The target is an S9 family peptidase from an unclassified alphaproteobacterium, possibly just one domain of it.

Target sequence: MLPVDVSLYATPDMESRVVIRTSKGDTVTSKDYSSPRGANGYYVVNAKWSPDSQFFIYSMASSGGHSPWSFPMMVYSRQKKRIAGLSDMIEGRPTLSPDFHFAGPHTLVADTWKEPGSLDNKVPVTVDLEDAFAKLPAAD

The site is the edge of a β-sheet and the surface beside it, where the starting design, a 68-residue minibinder, adds a strand of its own.

Starting binder: QLRYRVRFGHLVFEFDAGADEVEITAEPVGDDPNRLRLTRRIAFDSDDDDDDPLVVEIETTFTAARRR

Predicted structure:
Amino acid sequence: MLPVDVSLYATPDMESRVVIRTSKGDTVTSKDYSSPRGANGYYVVNAKWSPDSQFFIYSMASSGGHSPWSFPMMVYSRQKKRIAGLSDMIEGRPTLSPDFHFAGPHTLVADTWKEPGSLDNKVPVTVDLEDAFAKLPAAD
Amino acid sequence: QLRYRVRFGHLVFEFDAGADEVEITAEPVGDDPNRLRLTRRIAFDSDDDDDDPLVVEIETTFTAARRR
């Protein structure tokens, strides 16, 4: 029984876990965005493979609106077998919304804040995901 | 890109699913019948001989409430 109702829209405590698997079912990597009480984590809003299928991108919103200006955007690299945050590729600038699109085979476009908390300071960013991942420090 | 919508009562999830296969399930979590886990599976099937096609599973847990 799956009783799903519009009142879920009024109770926005949703949290996600993302798992990258092989076709055999082996886990390549995973990230859990849940919290102990369901209200301090994040849920996935949008998720897409890049046009060249080398990167998987997902964007999130806060569970329960605990950070209503925070929309973390994450990128999985097929080559590197690693998930990294978009903020690490754009010098810590936070993303303004969960929306993104592609302007090339692995060129991501998203809106960021120039300064946190100001709706007048939205700045689009364009990121070549292959170049950005090559510049990331090792994940230790 | 293909776009489609999945509806559970009044709750709507929208997906962009280019050539990727998407499977969507929902199930109760724990002993609370109103606590649900929606799982989306986004399978990528490469023409390449390198050939462990990836599946991305996105599990979203939420509380649904009935109006009646």

The binder's fifth strand pairs with the target backbone from Glu15 to Arg21, and its side chains cover a hydrophobic patch formed by the target's Ile20, Val44, Trp49 and Phe56. The target's Arg17, Arg21, Lys48 and Arg78 lie around this patch. Nothing here rests on measured affinity: structures and outcomes alike are predictions. All replacements are in the binder, and each mutant is compared with the parent sequence, the best design so far.

## Mutant 1: positions 16 and 56

Changing aspartate 16 to glutamate and valine 56 to isoleucine is predicted to be harmless. The longer acid gives up the salt bridge to the target's Lys48 and only grazes its Asn46. Isoleucine covers the same target residues as valine, Ile20, Trp49 and Phe56, so the extra carbon finds no new partner. The parent sequence stays.

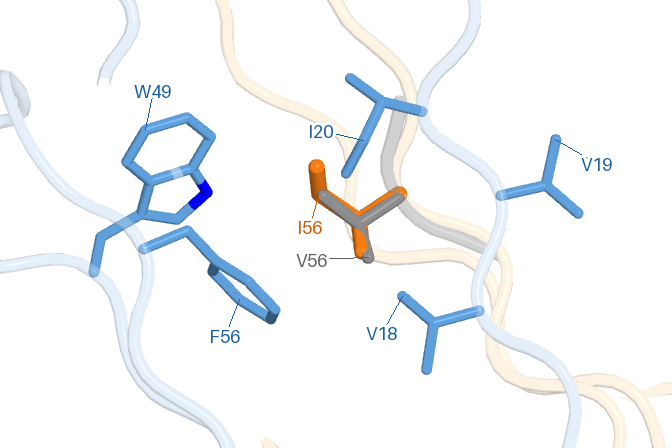
Valine 56 to isoleucine beside target Ile20, Trp49 and Phe56, with the old side chain gray, the new one orange and target residues blue. Here and below, any dashes link polar atoms that lie close in one sampled model; a bond that most other predictions lack is treated as absent in the text.

## Mutant 2: positions 1 and 40

Glutamine 1 to methionine with arginine 40 to tyrosine makes little predicted difference. Methionine settles against the target's Asn46, Lys48 and Phe100, where glutamine only brushed Lys48, while position 40 loses a faint contact with target Ala47. The added packing brings no net benefit, and neither replacement is kept.

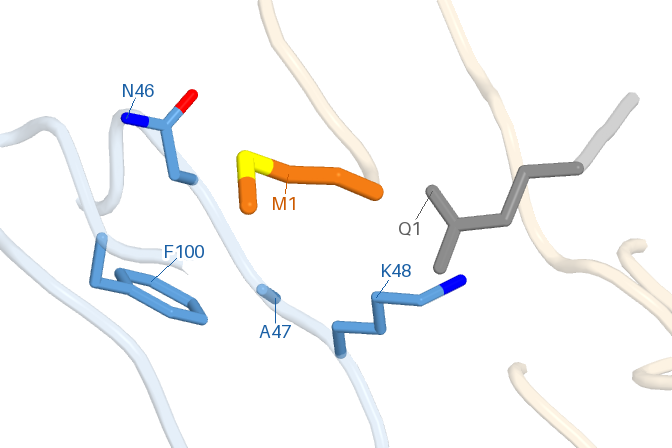
Glutamine 1 to methionine near target Asn46, Lys48 and Phe100, with the old binder superposed on the new pose.

## Mutant 3: positions 59 and 66

Replacing glutamate 59 with isoleucine and arginine 66 with lysine is predicted to be harmless. The salt bridge from position 59 to target Arg17 goes, but their backbone hydrogen bond survives, which suggests that the pairing matters more than the charge. Position 66 loses only a glancing contact with target Asp5. The parent sequence stands.

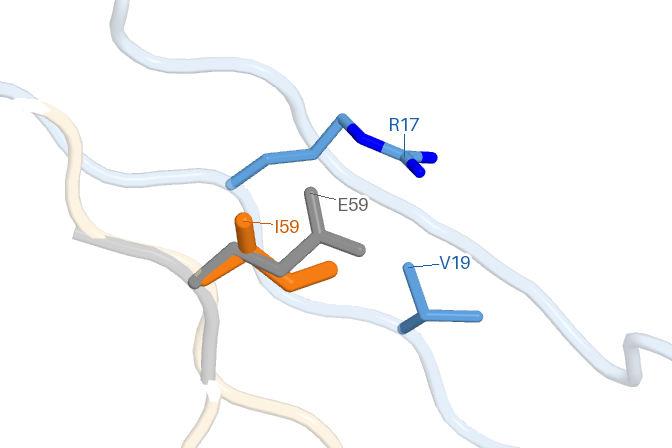
Glutamate 59 to isoleucine beside target Arg17 and Val19.

## Mutant 4: positions 44 and 56

With phenylalanine 44 to tyrosine and valine 56 to isoleucine, predicted binding is about level. Tyrosine lies against the target's Trp49, Ser53 and Arg78 just as phenylalanine does, so this spot seems to accept either ring. Isoleucine again keeps valine's partners. Neither is carried forward.

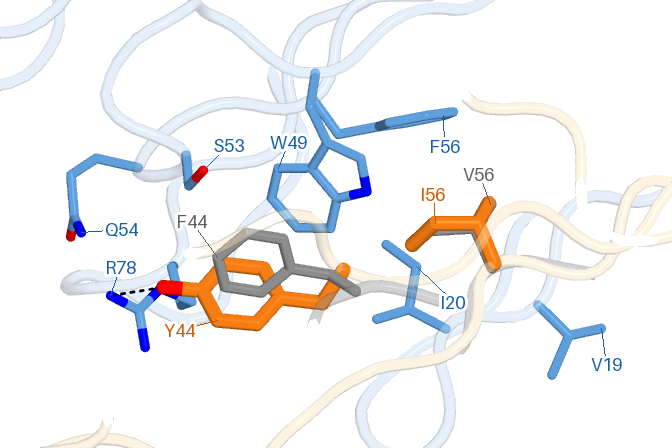
Valine 56 to isoleucine and phenylalanine 44 to tyrosine, with target Ile20, Trp49, Ser53, Phe56 and Arg78.

## Mutant 5: positions 55 and 65

Valine 55 to threonine and alanine 65 to glutamate together are predicted to be neutral. Position 55 holds target Arg21 through the backbone, which the similarly branched threonine does too. Position 65 trades a light touch on target Asp5 for one on Tyr9. The parent sequence is unchanged.

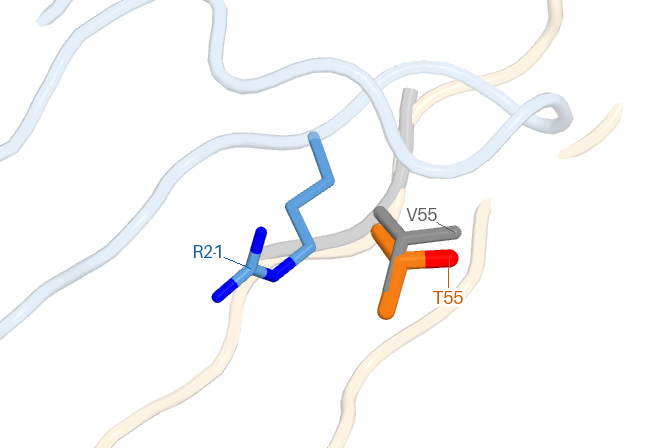
Valine 55 to threonine beside target Arg21.

## Mutant 6: positions 2 and 56

Leucine 2 to arginine with valine 56 to alanine gives a predicted gain. Position 2 has no lasting target contact either way. Alanine keeps the target's Phe56 but lets go of Ile20 and Trp49. The binder shifts, its Asp20 and Ile42 form hydrogen bonds with target Trp49, and its Asp51 meets target Arg78. A smaller side chain may let the sheet settle differently, though the replacements are not tested apart. This becomes the parent sequence.

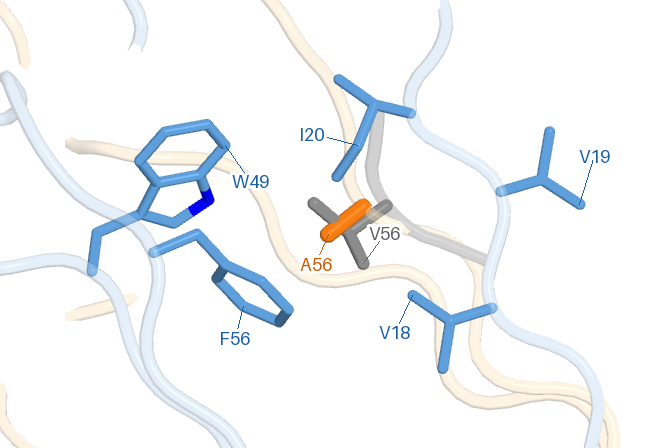
Valine 56 to alanine near target Ile20, Trp49 and Phe56.

## Mutant 7: positions 58 and 63

Changing isoleucine 58 to valine and threonine 63 to isoleucine is predicted to be helpful. Position 58 withdraws from the target's Val18 and Phe56 but keeps Val44, and position 63 still just skims target Asp13. Binder Asp51 leaves target Arg78, while the binder's second strand picks up the target's N-terminal tail: Val12 and Glu14 meet target Val4, and Phe15 meets target Met1. That added surface may explain the gain, but cannot be assigned to either replacement. Both enter the parent sequence.

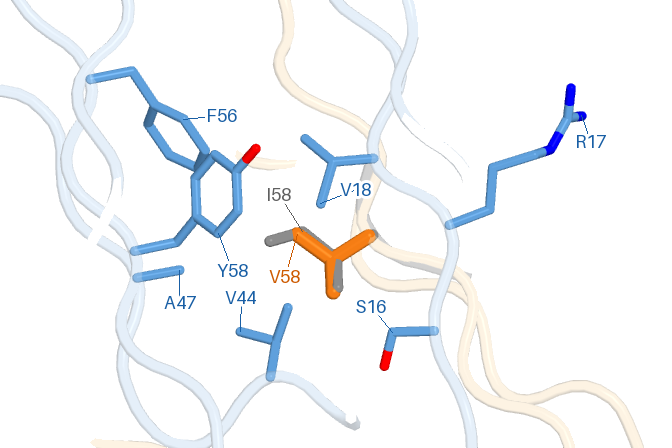
Isoleucine 58 to valine among target Val18, Val44 and Phe56.

## Mutant 8: positions 6 and 46

Valine 6 to leucine with serine 46 to threonine brings a predicted loss. Neither original residue holds the target. Leucine now grazes target Val4, and threonine rests on target Trp49 and Ser53. However, the binder shifts and its second strand loses the packing on the tail, which may outweigh these additions. The parent sequence stays.

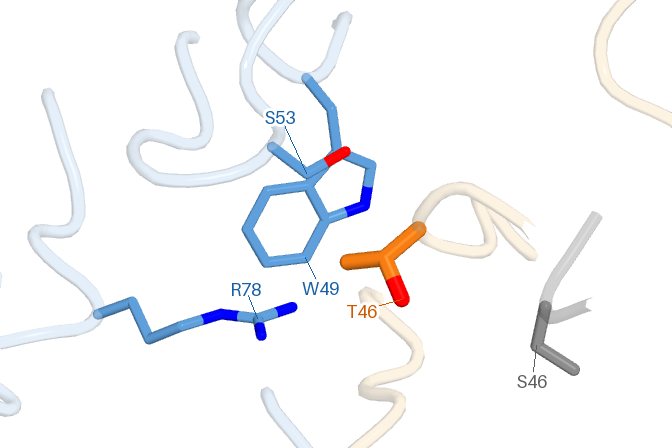
Serine 46 to threonine near target Trp49, Ser53 and Arg78, with the old binder superposed on the new pose.

## Mutant 9: positions 5 and 45

Arginine 5 to tyrosine plus aspartate 45 to arginine is predicted to be harmful. Position 5 stays clear of the target, and the new arginine only brushes target Trp49, so local contacts explain little. The binder moves, losing its packing on target Val4 and the contact between its Phe13 and target Met14. Both replacements are dropped.

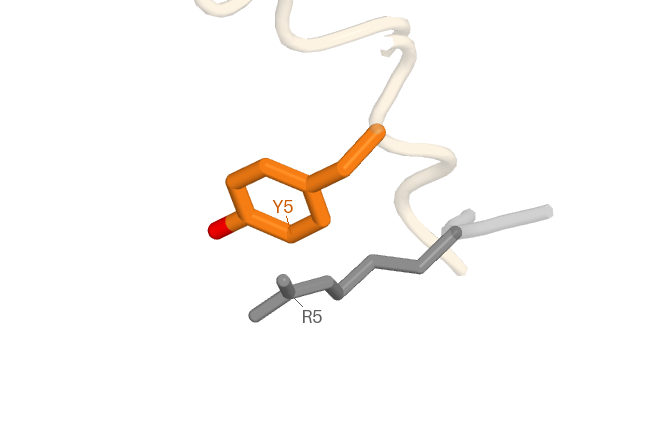
Arginine 5 to tyrosine, with the old binder superposed on the new pose and no target residue near enough to draw.

## Mutant 10: positions 11 and 61

A predicted loss follows leucine 11 to histidine and threonine 61 to valine. Histidine leans on target Pro12, where leucine lightly touched Pro3 and Asp5. Valine preserves the backbone bond to target Glu15. The packing on the tail disappears, perhaps because position 11 adjoins the residues that make it. Neither replacement is kept.

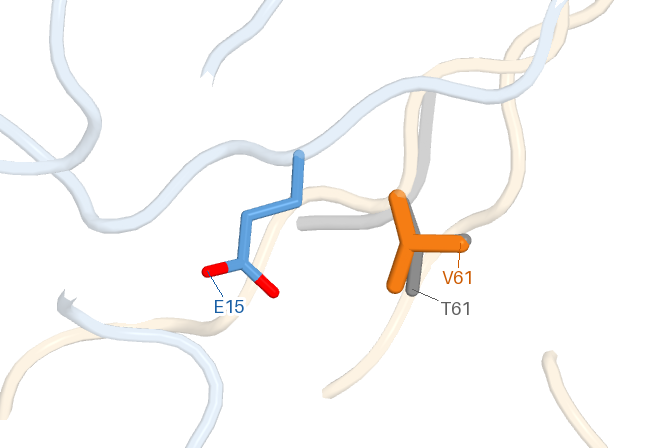
Threonine 61 to valine beside target Glu15.

## Mutant 11: positions 46 and 62

Serine 46 to threonine with phenylalanine 62 to alanine is predicted to be harmful. This time threonine finds no stable partner. Alanine still reaches target Met14, but offers its flexible side chain far less surface than a ring does. Binder Ile63 gains a backbone bond to target Asp13, yet the tail packing goes. The parent sequence remains.

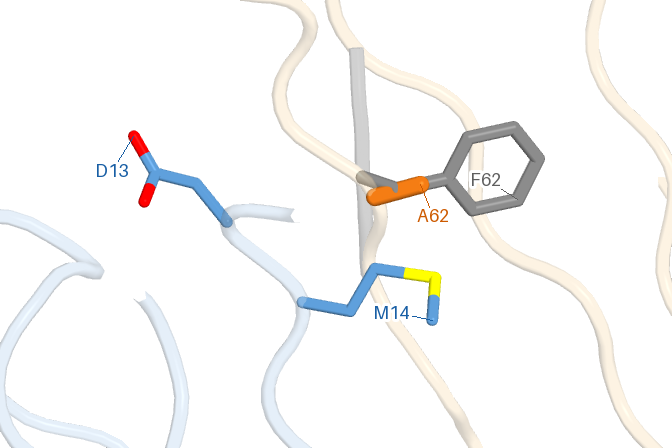
Phenylalanine 62 to alanine beside target Asp13 and Met14.

## Mutant 12: positions 6 and 44

Combining valine 6 to leucine with phenylalanine 44 to isoleucine yields a predicted loss. Leucine stays off the target. Isoleucine keeps the target's Trp49, Ser53 and Arg78, though a branched chain may fit them less well than a flat ring. The tail packing is also lost, so the cause is uncertain. Neither is carried forward.

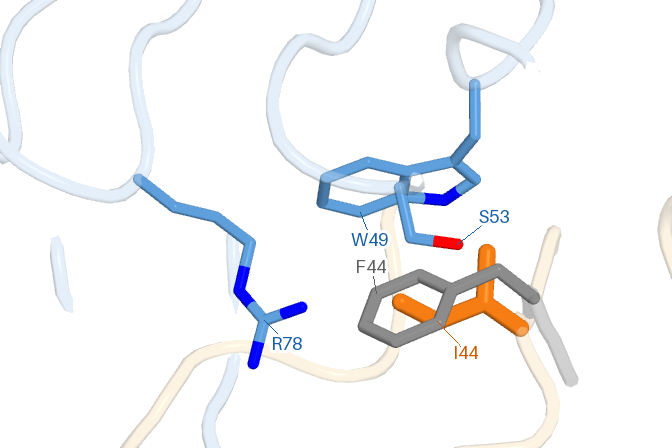
Phenylalanine 44 to isoleucine against target Trp49, Ser53 and Arg78.

## Mutant 13: positions 54 and 61

Leucine 54 to phenylalanine and threonine 61 to valine produce a large predicted loss. Leucine nestles among the target's Ile20, Thr22, Trp49 and Arg78. The ring leaves Thr22 and reaches target Val28 and Tyr76, while the binder shifts and loses its tail packing. Valine still bonds to target Glu15. It also appears in the milder mutant 10, so crowding at position 54 is the likelier source of the extra damage. The parent sequence stays.

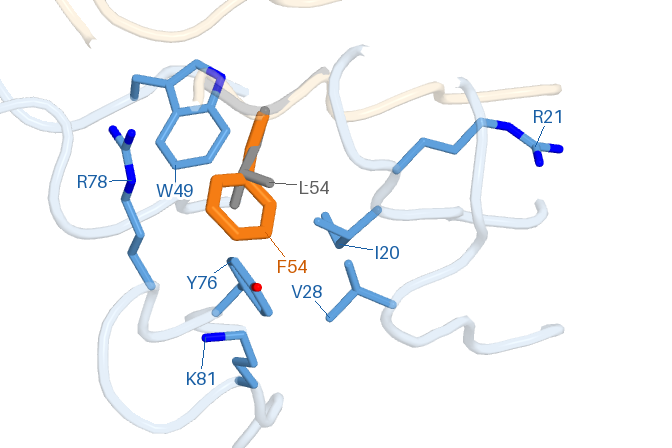
Leucine 54 to phenylalanine among target Ile20, Val28, Trp49, Tyr76 and Arg78.

## Mutant 14: positions 20 and 44

Changing aspartate 20 to glycine and phenylalanine 44 to glycine is predicted to be harmful. Both side chains lie against target Trp49 in the parent sequence, and the aspartate also bonds to its backbone. Glycine removes all this, leaving position 44 a backbone bond to target Arg78, and probably loosens both loops. Binder Asp50 also loses its salt bridge to that arginine. The mutant is set aside.

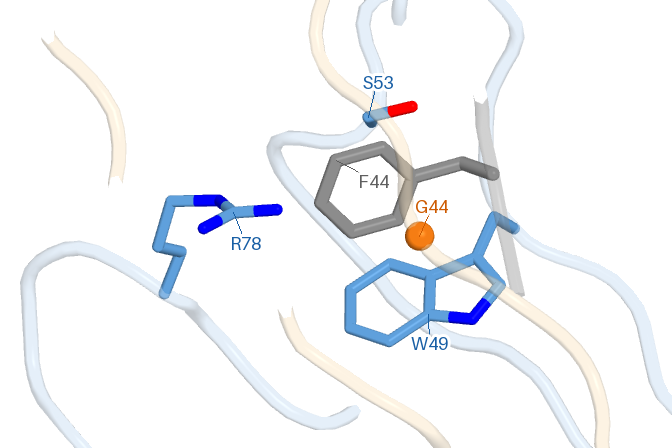
Phenylalanine 44 to glycine near target Trp49, Ser53 and Arg78.

## Mutant 15: positions 43 and 44

For alanine 43 to arginine with phenylalanine 44 to threonine, the result is a predicted loss. Position 43 gives up a faint contact with target Trp49. Threonine touches that tryptophan and forms a backbone hydrogen bond with it, but no longer covers the target's Ser53 and Arg78. The binder shifts and its packing on target Val4 goes. Neither replacement is kept.

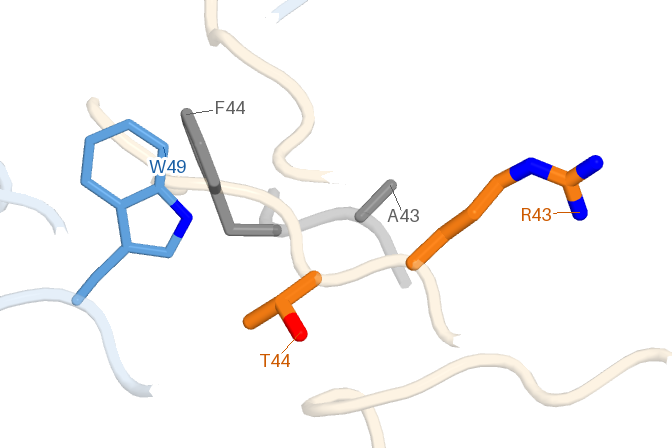
Phenylalanine 44 to threonine and alanine 43 to arginine near target Trp49, with the old binder superposed on the new pose.

## Mutant 16: positions 12 and 58

Valine 12 to leucine with valine 58 to isoleucine is predicted to be very harmful. Position 12 loses both its backbone bond and its packing with target Val4. Isoleucine, the starting residue at 58, regains target Phe56 alongside Val44, but the binder shifts. Either added carbon could upset the fit, and their shares cannot be separated. The parent sequence stands.

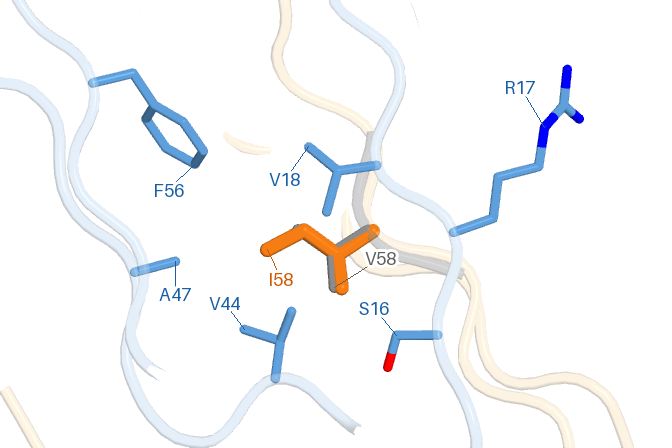
Valine 58 to isoleucine among target Val18, Val44 and Phe56.

## Mutant 17: positions 11 and 66

Leucine 11 to alanine and arginine 66 to lysine amount to a predicted loss. Position 66 is free of the target either way. Alanine, like histidine earlier, meets target Pro12 instead of Pro3 and Asp5, and the tail packing vanishes. Since Lys66 was tolerated in mutant 3, suspicion falls on losing the leucine. Both replacements are dropped.

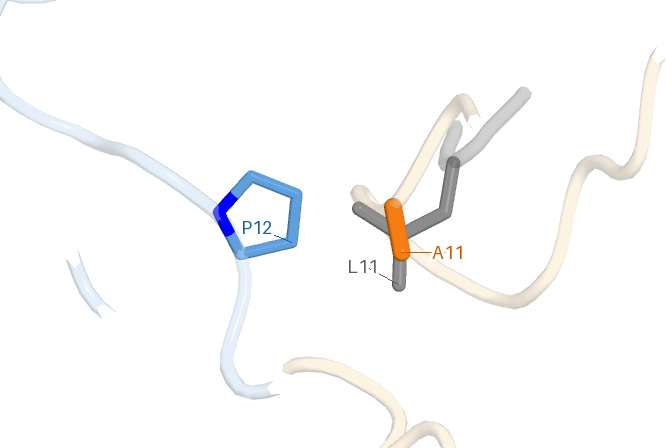
Leucine 11 to alanine near target Pro12, with the old binder superposed on the new pose.

## Mutant 18: positions 10 and 60

A large predicted loss comes with histidine 10 to lysine and threonine 60 to tryptophan. Position 10 loses a slight contact with target Asp5. Threonine sits against the target's Met1 and Met14 and bonds to Ser16. Tryptophan keeps the latter two and adds packing and a hydrogen bond at target Val44, but leaves Met1. Its bulk plausibly drives the accompanying shift and the loss of packing on target Val4. The parent sequence stays.

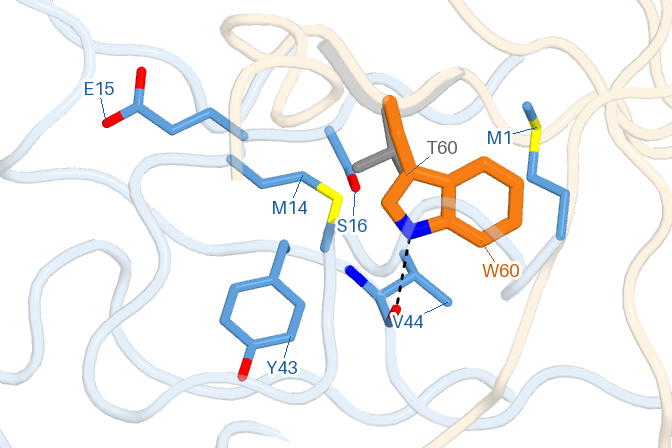
Threonine 60 to tryptophan among target Met1, Met14, Ser16 and Val44.

## Mutant 19: positions 50 and 59

Aspartate 50 to glutamate with glutamate 59 to tyrosine is predicted to be harmful. The salt bridges to target Arg78 and Arg17 both break, although tyrosine keeps the backbone bond and lies across target Arg17 and Val19. Mutant 3 tolerated losing the Arg17 bridge, so the other bridge or the tail packing, which also goes, may matter more. Neither replacement is kept.

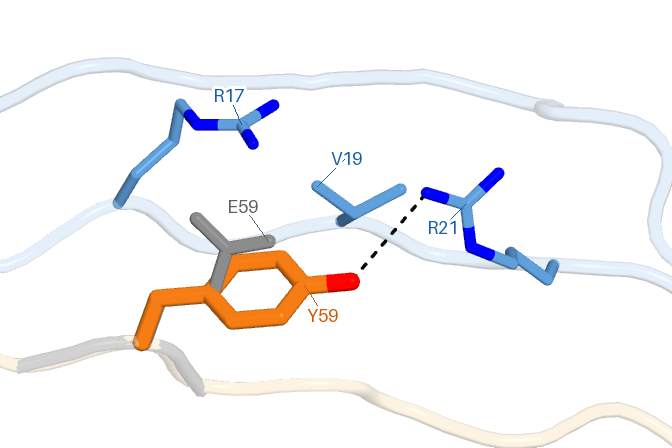
Glutamate 59 to tyrosine beside target Arg17, Val19 and Arg21.

## The best design and what the target wants

The best design is mutant 7, a large predicted gain over the start, with a confidently modelled interface. It carries leucine 2 to arginine, valine 56 to alanine, isoleucine 58 to valine and threonine 63 to isoleucine.

Final binder: QRRYRVRFGHLVFEFDAGADEVEITAEPVGDDPNRLRLTRRIAFDSDDDDDDPLVAEVETTFIAARRR

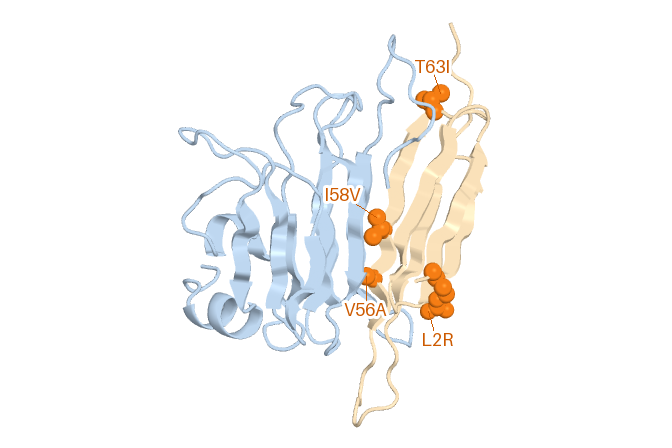
The whole final complex, with the target pale blue, the binder pale orange and side chains that differ from the start as orange spheres.

The predictions favor an edge strand whose backbone, at binder positions 53, 55, 57, 59 and 61, pairs with the target from Ser23 back to Glu15. The side chains at 55 and 59 show some freedom. Those facing the hydrophobic patch do best at modest size: leucine at 54, alanine at 56, valine at 58 and threonine at 60. An aromatic ring suits position 44, against target Trp49 and Arg78, and probably position 62, against target Met14.

Around the rim, the favored design sets its Asp16, Asp50, Glu57 and Glu59 against the target's Lys48, Arg78, Arg21 and Arg17, respectively, and its Asp20 against the backbone of target Trp49. Binder residues 11 to 15 are best preserved, especially Val12, because they hold the target's tail. That packing also fades after distant replacements, so it is fragile in the models and an uncertain explanation for any one loss.

Since every replacement comes paired with another, these preferences are inferences. The predictions argue against large rings at 54 or 60, removing the ring at 44, and adding contacts in one place at the cost of how the whole sheet sits.